Student: The target is an FeS cluster biogenesis domain-containing protein from Brochothrix.

Target sequence: MNITMSQAVVDSLCVGATTKVITLYYTYESLNSCSCSDAGLFILSCSNAPLAPYDRPLKRSYPPVFTNVFSLTFMEEEMVLTRDSASGRLILSGQSGILSPNVKVLTHN

Starting antibody Fv: VH: QVQLVQSGAEVKKPGASVKVSCKAFGYKFTGYAIHWVRQAPGQGLEWVGWITNDDEDKRYAQKFQGRVTMTRDTSISTAYMELSRLRSDDTAVYYCARFISSYVTKLRDYWGQGTMVTVSS VL: DIQMTQSPSSVSASVGDRVTIACQASQSISFLGNWYQQRPGKAPQLLIYKGSQLVSGVPSRFSGSGSGTDFTLTINSLQPEDFATYYCQQRLDDPITFGGGTKLEIK

A model of the two together, with the target as the first chain:
């Protein structure tokens, strides 16, 4: 599986990091009390080191992107992560369409 | 109908500033970002930046960083672009635009009529 | 920044002809390539998004293809209103960038 990411998104996510590792994963668990959804969401984070248990790489040159086996079931072979030019929301998409209309950012700095 | 109406043409001297307005009609202004794109006479299109529906969420092309400020006034559904320390190579038509989503809508873009900014000594 | 290299810079053609315009990105933009038409004295108008999707109301004689770095716009059976300048655009990354344009002129 391959992911193409907006460099502007990477830069804003990984501010101040000397070593950059990106984690992208799908979860049904809310990370804040306002996220009362029937569906899960993708979470995006940047850290200085790999996060356990996210040990499944997505194909990308740098920074490396890791996920887990569960999240792979919600992904496609070719994915794009960028900000929507109409709304500014962070969207994960594949060749078939939108995979997540509102990716949440979680900072581990 | 969706429409973006821009302020009139401006003639400026080098070193001055210009502030172009873009008033939106026929849609919920706060639901959409406004992009700014310029076109020098006889030249191609150049993206200047955008301001989203969150006032703190704006991005500028690197070559304009430090000279451009994008703001909006949601009470009158109006976006603004201010460009300072004008040079002769800033002479262009400046457009505001509401781009369609790449992902969720099949509606068209909406562009303002353009504002000619002429910078001459 | 992602550069969009567009070719040719101009085309002379007749009503009824088929025209193909090419655009190459300096790095992969996946499927986030767009095509615009600009008539003289008018704002640009989006024709194609996501490489191949027609904007509502755009005639079916327009088609787009490509992904990655190489994108094409094809216009079948040219009409008088199609004589304009065409621009490709990438929407992967800021700054959003356009190709240099292709001026389509009547022969």
């Amino acid at each position: 599986m391959n992911i193409t990411m907006s460099q502007a998104v990477v830069d804003s996510l990984c501010v101040g990091a000397t070593t950059k590792v990106i984690t992208l994963y799908y979860t049904y668990e809310s990370l804040n009390s306002c996220s009362c959804s029937d569906a899960g969401l993708f979470i995006l984070s940047c850290s200085n080191a790999p996060l356990a248990p996210y040990d499944r790489p997505l194909k990308r040159s740098y920074p490396p992107v890791f996920t887990n086996v569960f999240s792979l079931t919600f992904m496609e072979e070719e994915m794009v992560l960028t900000r929507d030019s109409a709304s500014g929301r962070l969207i994960l998409s594949g060749q078939s369409g939108i995979l997540s209309p509102n990716v949440k950012v979680l900072t581990h700095n | 109908q969706v429409q973006l109406v821009q302020s009139g043409a401006e003639v400026k001297k080098p070193g001055a500033s210009v502030k172009v307005s873009c008033k939106a009609f026929g849609y919920k202004f706060t639901g959409y970002a406004i992009h700014w794109v310029r076109q020098a006479p006889g030249q191609g299109l150049e993206w200047v930046g955008w301001i989203t529906n969150d006032d703190e969420d704006k991005r500028y092309a690197q070559k304009f960083q430090g000279r451009v400020t994008m703001t909006r006034d949601t009470s009158i559904s109006t976006a603004y672009m201010e460009l300072s320390r004008l040079r002769s190579d800033d002479t262009a038509v400046y457009y505001c635009a509401r781009f369609i989503s790449s992902y969720v809508t099949k509606l068209r873009d909406y562009w303002g009529q353009g504002t000619m900014v002429t910078v001459s000594s | 920044d992602i550069q969009m290299t567009q070719s040719p810079s101009s085309v002379s053609a007749s009503v009824g002809d088929r025209v193909t315009i090419a655009c190459q990105a300096s790095q992969s933009i996946s499927f986030l390539g767009n095509w615009y038409q600009q008539r003289p004295g008018k704002a640009p108008q989006l024709l194609i998004y996501k490489g191949s999707q027609l904007v509502s109301g755009v005639p079916s004689r327009f088609s787009g293809s490509g992904s990655g770095t190489d994108f094409t716009l094809t216009i079948n059976s040219l009409q008088p209103e199609d004589f304009a300048t065409y621009y490709c655009q990438q929407r992967l990354d800021d700054p959003i960038t356009f190709g240099g344009g292709t001026k389509l002129e009547i022969k």

Tutor: All the structures and binding effects we discuss are computed predictions, and none has been measured.

Student: Numbering sequentially along each chain, what happens with heavy A33G and light L92R together?

Tutor: The pair is predicted to be very harmful. In the starting design, our baseline, heavy A33 makes a backbone-to-backbone hydrogen bond with target A86. Light L92 rests against target T4 and S6, and its backbone bonds to target T82. The mutant cannot be placed reliably on the target. Glycine may loosen the heavy loop, or arginine may fit poorly where leucine sat, but we cannot separate the two.

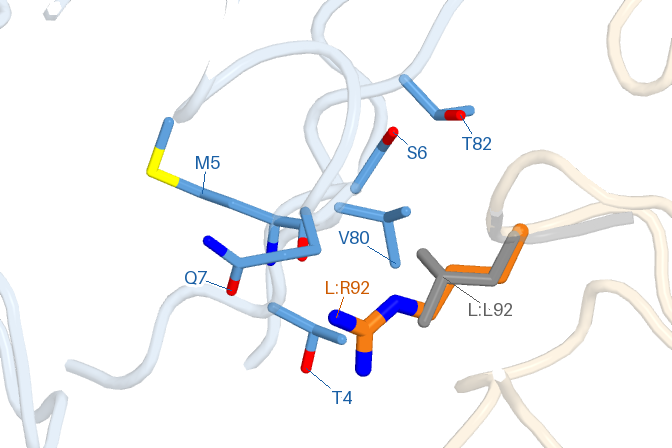
Light L92R is overlaid on the baseline pose near target T4, S6 and T82, with the old side chain gray, the new one orange and target residues blue. Only one of the repeated predictions is pictured each time, with dashes for its possible hydrogen bonds; the text counts only contacts that most of the models share.

Student: What about light I96R?

Tutor: Its predicted effect is strongly negative, so the baseline stays. Light I96, in CDR-L3, has no consistent target contact, yet with arginine there the binding arrangement becomes uncertain. No lost contact of the isoleucine explains this. Perhaps these surroundings cannot accommodate a long, positive side chain.

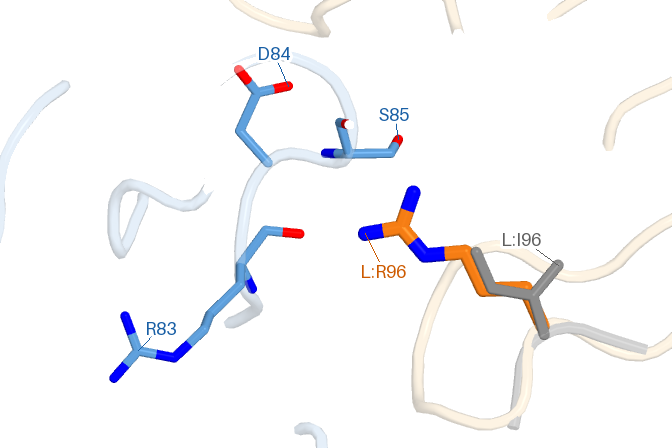
Light I96R is overlaid on the baseline pose beside target R83, D84 and S85.

Student: How does heavy H35S fare?

Tutor: It is predicted to be very harmful. Heavy H35, in CDR-H1, lies against target S85 and hydrogen-bonds to its backbone. Serine can form hydrogen bonds too, but is probably too short to reach. That is an inference, since the mutant gives no dependable complex to inspect.

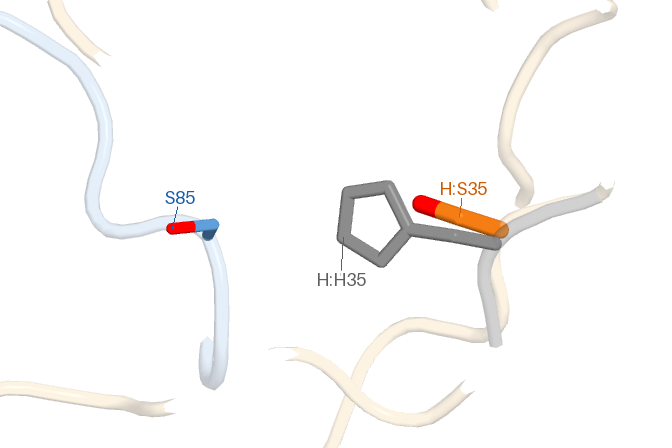
Heavy H35S is overlaid on the baseline pose next to target S85.

Student: And heavy A33R?

Tutor: The predicted effect is negative, and alanine stays. Its bond to target A86 uses the backbone, which arginine also has, but the mutant's position on the target is unclear. Backbones must approach closely to bond, so there may be little room for a large side chain.

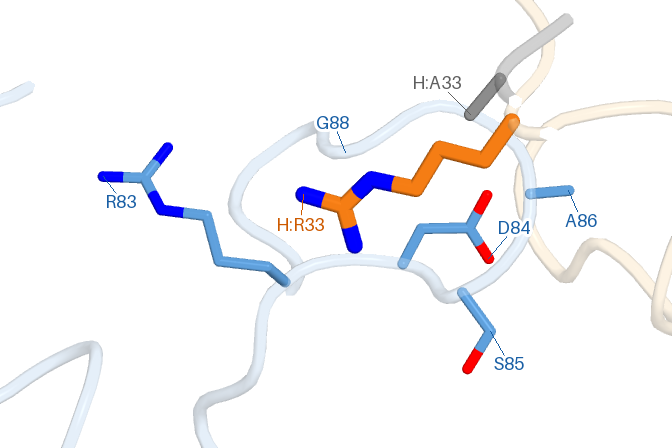
Heavy A33R is shown with target R83, S85, A86 and G88.

Student: What does light R91T do?

Tutor: It is predicted to be helpful, and this mutant becomes the baseline. Light R91, in CDR-L3, presses against target S85 and hydrogen-bonds to it, whereas threonine only grazes target T82 and S85. Heavy Y103 also loses its contact with target S93. The contacts therefore don't explain the gain. Possibly, housing arginine's bulk and charge costs more than its bond repays.

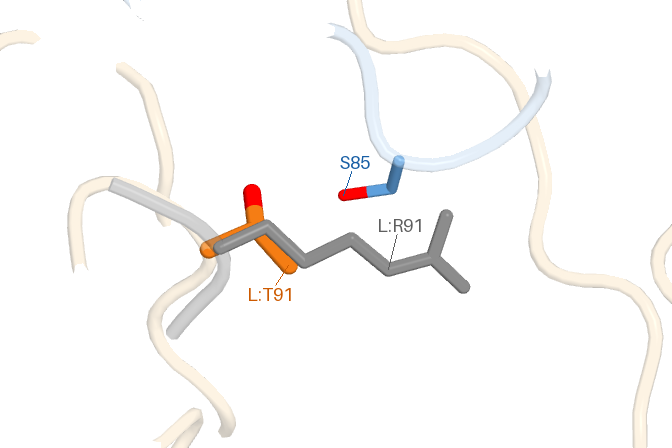
Light R91T is shown beside target S85.

Student: Suppose that position changes again, with light T91Q?

Tutor: That is predicted to be harmful, so threonine is kept. Glutamine restores the hydrogen bond and close contact with target S85. Elsewhere, though, heavy W50 loses contact with target R83, light F31 parts from target S93, and light D93 loses its bond to target S6. Both longer residues reach S85 and do worse than threonine, which suggests that length here is a burden.

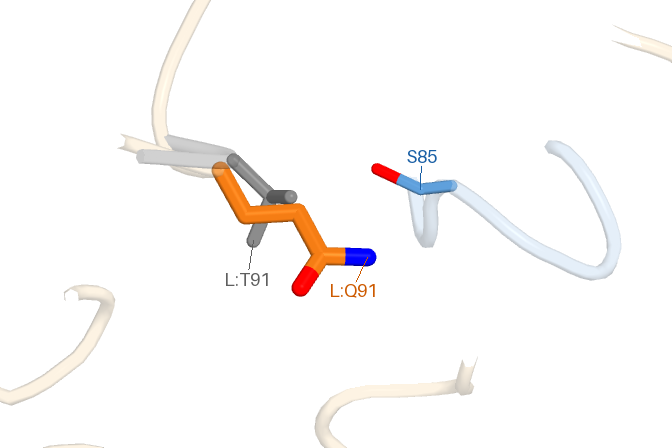
Light T91Q is shown beside target S85.

Student: What comes of heavy Y32N?

Tutor: The predicted effect is negative. The ring of heavy Y32, in CDR-H1, sits against target A86, which asparagine hardly reaches. A broad aromatic face probably covers alanine's methyl group better than a small polar amide can.

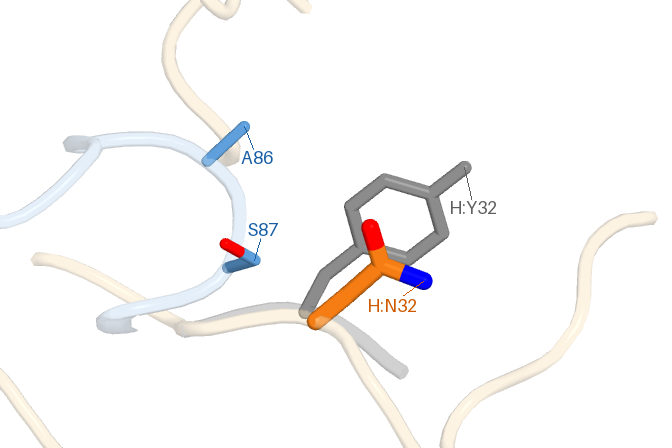
Heavy Y32N is shown with target A86 and S87.

Student: Light D93E keeps the charge and adds a methylene group. How does it compare?

Tutor: It is predicted to be very harmful. Light D93 nestles against target S6 and Q7, hydrogen-bonding to S6 and to the backbone of Q7 and A8, where a helix begins. Glutamate stays in contact, but of those bonds it keeps only the one to Q7. Heavy W50 also loses target R83 and D84, and heavy F99 loses target S85, although light F31 gains target E78. Aspartate seems to have just the reach to meet the helix's exposed backbone NH groups without shifting the other loops.

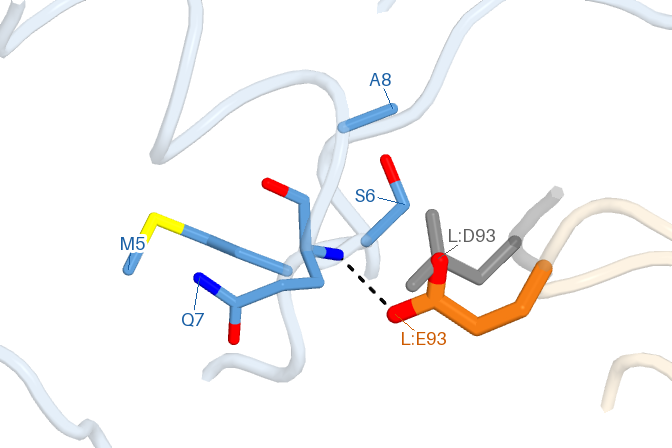
Light D93E is shown with target M5, S6, Q7 and A8.

Student: What about heavy Y103R with light T91V?

Tutor: Together they have a strongly negative predicted effect, and neither is kept. Heavy Y103, in CDR-H3, leans on target I91 and I98, while light T91 only brushes target T82 and S85. No trustworthy complex emerges for the mutant. Arginine seems a poor partner for two nonpolar isoleucines, but valine also removes threonine's hydroxyl, and either change could matter.

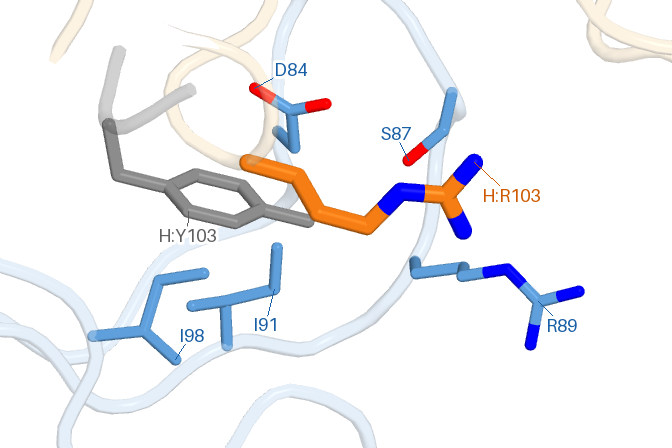
Heavy Y103R is overlaid on the baseline pose near target D84, I91 and I98.

Student: How does light L92H do?

Tutor: This change is predicted to be very harmful. Leucine fits against target T4 and S6 with its backbone bonded to target T82, and the histidine mutant has no clear placement. A flat, polar ring may be unable to reproduce the fit of a branched hydrocarbon.

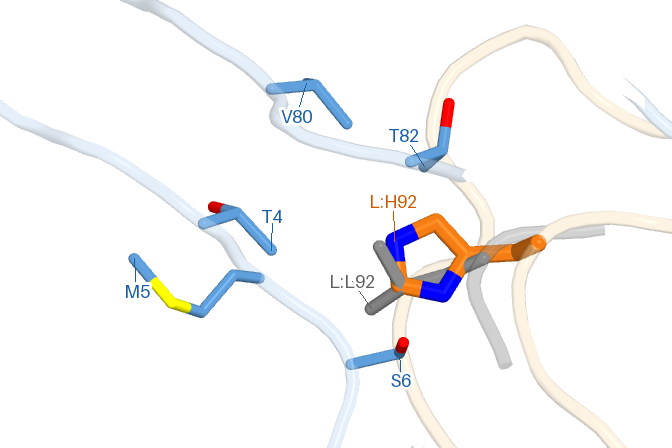
Light L92H is shown with target T4, S6, V80 and T82.

Student: And light L92G?

Tutor: Again the predicted effect is strongly negative, with the complex unresolved. Glycine could in principle keep the backbone bond to target T82, but it has no side chain to cover target T4 and S6, and it makes a loop more flexible. Taken with histidine, this suggests that leucine's shape and nonpolar surface both count.

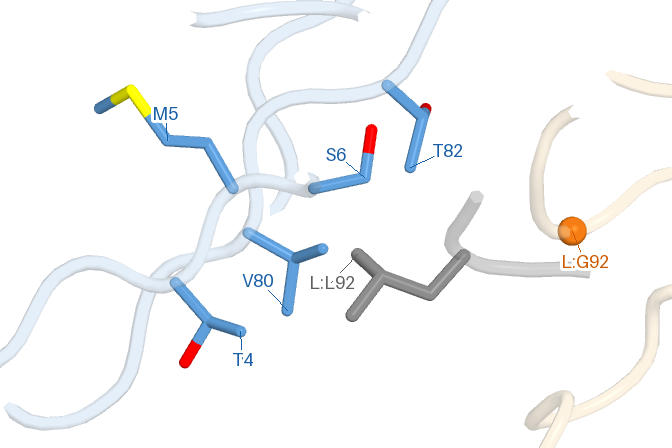
Light L92G is shown with target T4, S6, V80 and T82.

Student: What happens with heavy Y32H and heavy D57F?

Tutor: The combination is predicted to be very harmful. In the baseline, heavy Y32 covers target A86, and heavy D57, in CDR-H2, forms a salt bridge with target R83. Phenylalanine cannot make that bridge, and histidine offers a smaller ring than tyrosine. Both are plausible costs, but the mutant's geometry is uncertain and neither change is tested alone.

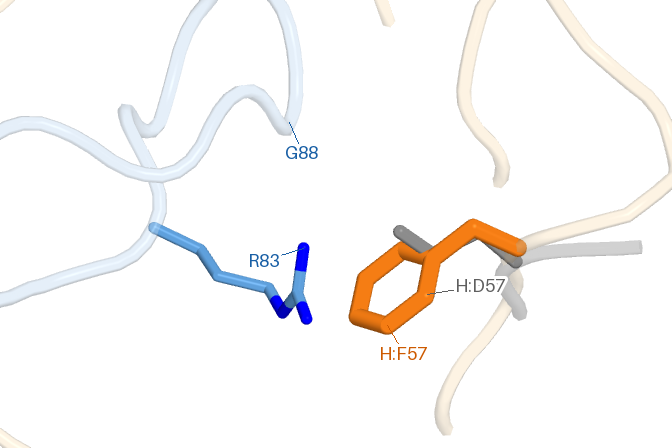
Heavy D57F is shown with target R83 and G88.

Student: What about heavy I100A with heavy V104N?

Tutor: The predicted effect is positive, and both changes enter the baseline. Heavy position 100 only skims target S85 and A86, whether isoleucine or alanine, and heavy position 104 has no lasting target contact before or after. Between them, heavy Y103 regains contact with target S93. The changes may let CDR-H3 settle more favorably, though their own contacts don't explain the gain and neither can take the credit alone.

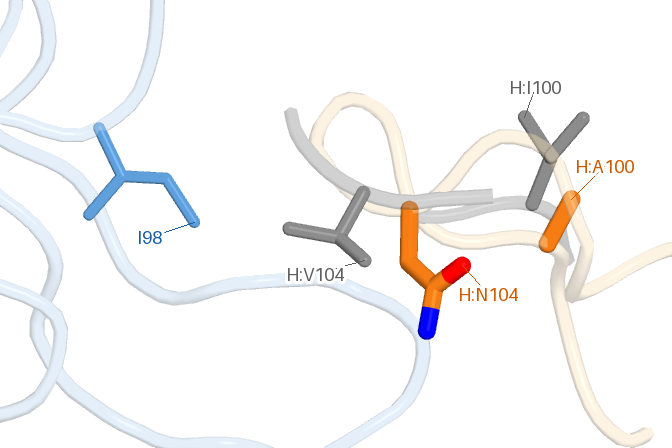
Heavy I100A and heavy V104N are shown with target I98.

Student: What does light I96R do on this baseline?

Tutor: Here it is predicted to be helpful, and it is carried forward. Isoleucine makes only glancing contact with target S85, while arginine hydrogen-bonds to S85 and to the backbone of target R83. Relative to the baseline, the mutant also gains the salt bridge from heavy D57 to target R83 and a backbone bond from heavy S102 to target D84.

The same change is predicted to be very harmful in the starting design, which has light R91. Two nearby arginines reaching for target S85 might crowd and repel each other, so light R91T may have made room. The two CDR-H3 changes also distinguish the backgrounds, however, and could contribute.

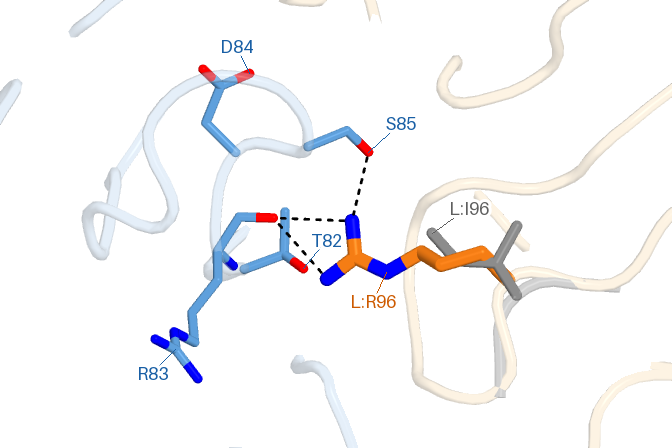
Light I96R is shown with target T82, R83, D84 and S85.

Student: How do heavy W50E and heavy Y103L fare together?

Tutor: They are predicted to be harmful, and the baseline holds. Heavy W50, in CDR-H2, spreads across target R83, D84, S85 and G88, whereas glutamate finds no stable partner, even with R83 nearby. Leucine at heavy 103 keeps target I91 and S93 but gives up D84 and I98. The heavy D57 salt bridge goes too. Light S30, F31 and L32 pick up contacts with target T4, G94 and V80, respectively, apparently without making up the loss. Broad aromatic coverage seems valuable, though each ring's share is unknown.

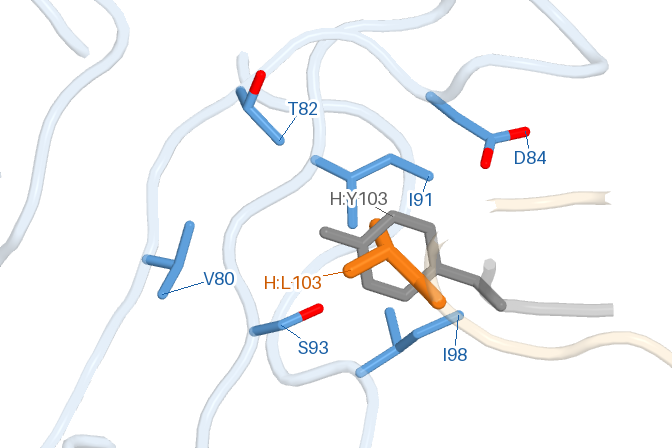
Heavy Y103L is shown with target D84, I91, S93 and I98.

Student: And light D93Y with light R96L?

Tutor: The predicted effect is strongly negative. Light D93 bonds to target S6 and the start of the helix, and light R96 bonds to target R83 and S85. Leucine's side chain cannot hydrogen-bond, and tyrosine is probably too bulky to stand in for aspartate. The mutant has no convincing binding arrangement, perhaps because two polar anchors go at once.

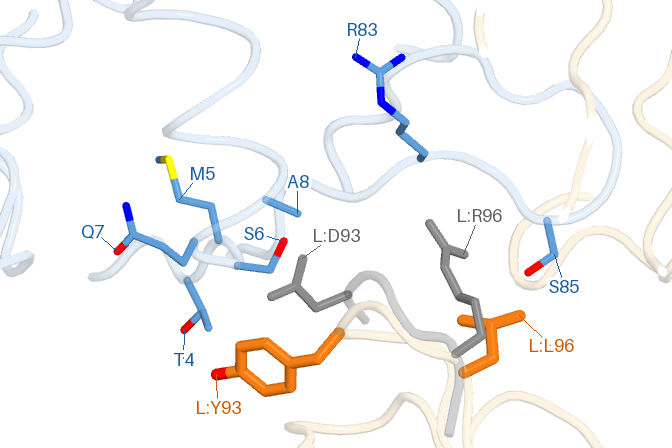
Light D93Y and light R96L are shown with target S6, Q7, A8, R83 and S85.

Student: What does heavy S102R do?

Tutor: It is predicted to be very harmful, so serine stays. Arginine keeps serine's backbone bond to target D84, lies against target I91, and adds hydrogen bonds to the I91 backbone and to target S93. Light L32 also gains contact with target V80. These contacts don't account for the result. One possibility is that stripping water from the charged group costs more than the new bonds return.

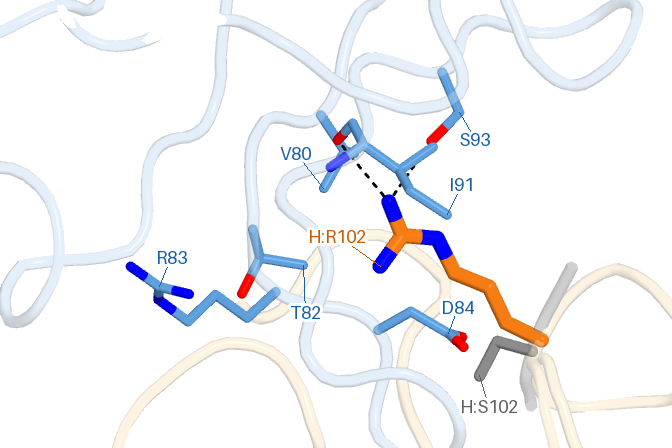
Heavy S102R is shown with target D84, I91 and S93.

Student: Which mutant is best overall?

Tutor: The one carrying heavy I100A and V104N with light R91T and I96R. It is predicted to bind far better than the starting design, and its interface is modelled with confidence.

Its sequence: VH: QVQLVQSGAEVKKPGASVKVSCKAFGYKFTGYAIHWVRQAPGQGLEWVGWITNDDEDKRYAQKFQGRVTMTRDTSISTAYMELSRLRSDDTAVYYCARFASSYNTKLRDYWGQGTMVTVSS VL: DIQMTQSPSSVSASVGDRVTIACQASQSISFLGNWYQQRPGKAPQLLIYKGSQLVSGVPSRFSGSGSGTDFTLTINSLQPEDFATYYCQQTLDDPRTFGGGTKLEIK

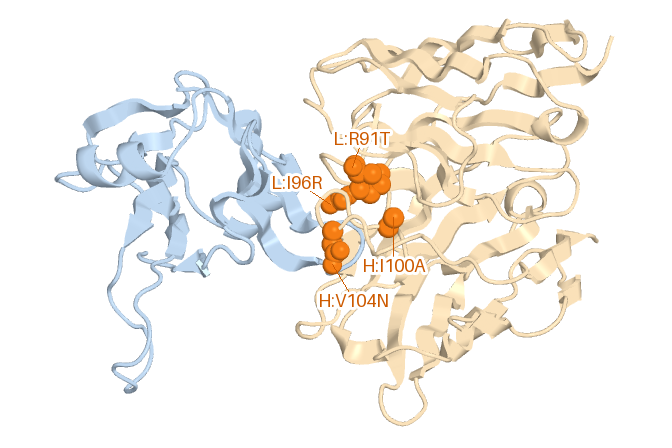
The whole final complex is shown with the target pale blue, the binder pale orange and the side chains that differ from the start as orange spheres.

Student: So what does this target want from a binder?

Tutor: The predictions favor a close grip on the target stretch from R83 to G88. Aromatic heavy Y32, W50 and F99 cover it, while heavy H35, heavy S101 and the backbones of small heavy A33 and S102 supply hydrogen bonds. Acidic heavy D57 pairs with target R83. Light R96 bonds to target R83 and S85, and is favored in the setting of a short light T91 with heavy A100 and N104.

Around that core, they favor tyrosine at heavy 103 over target I91 and I98, leucine at light 92 against target T4 and S6, and aspartate at light 93 at the start of the helix, where even glutamate does poorly.

They argue against arginine at heavy 33 or 102, long side chains at light 91, and shrinking heavy Y32 or H35. Extra hydrogen bonds alone are a poor guide to predicted binding, so judge each change alongside the residues already around it.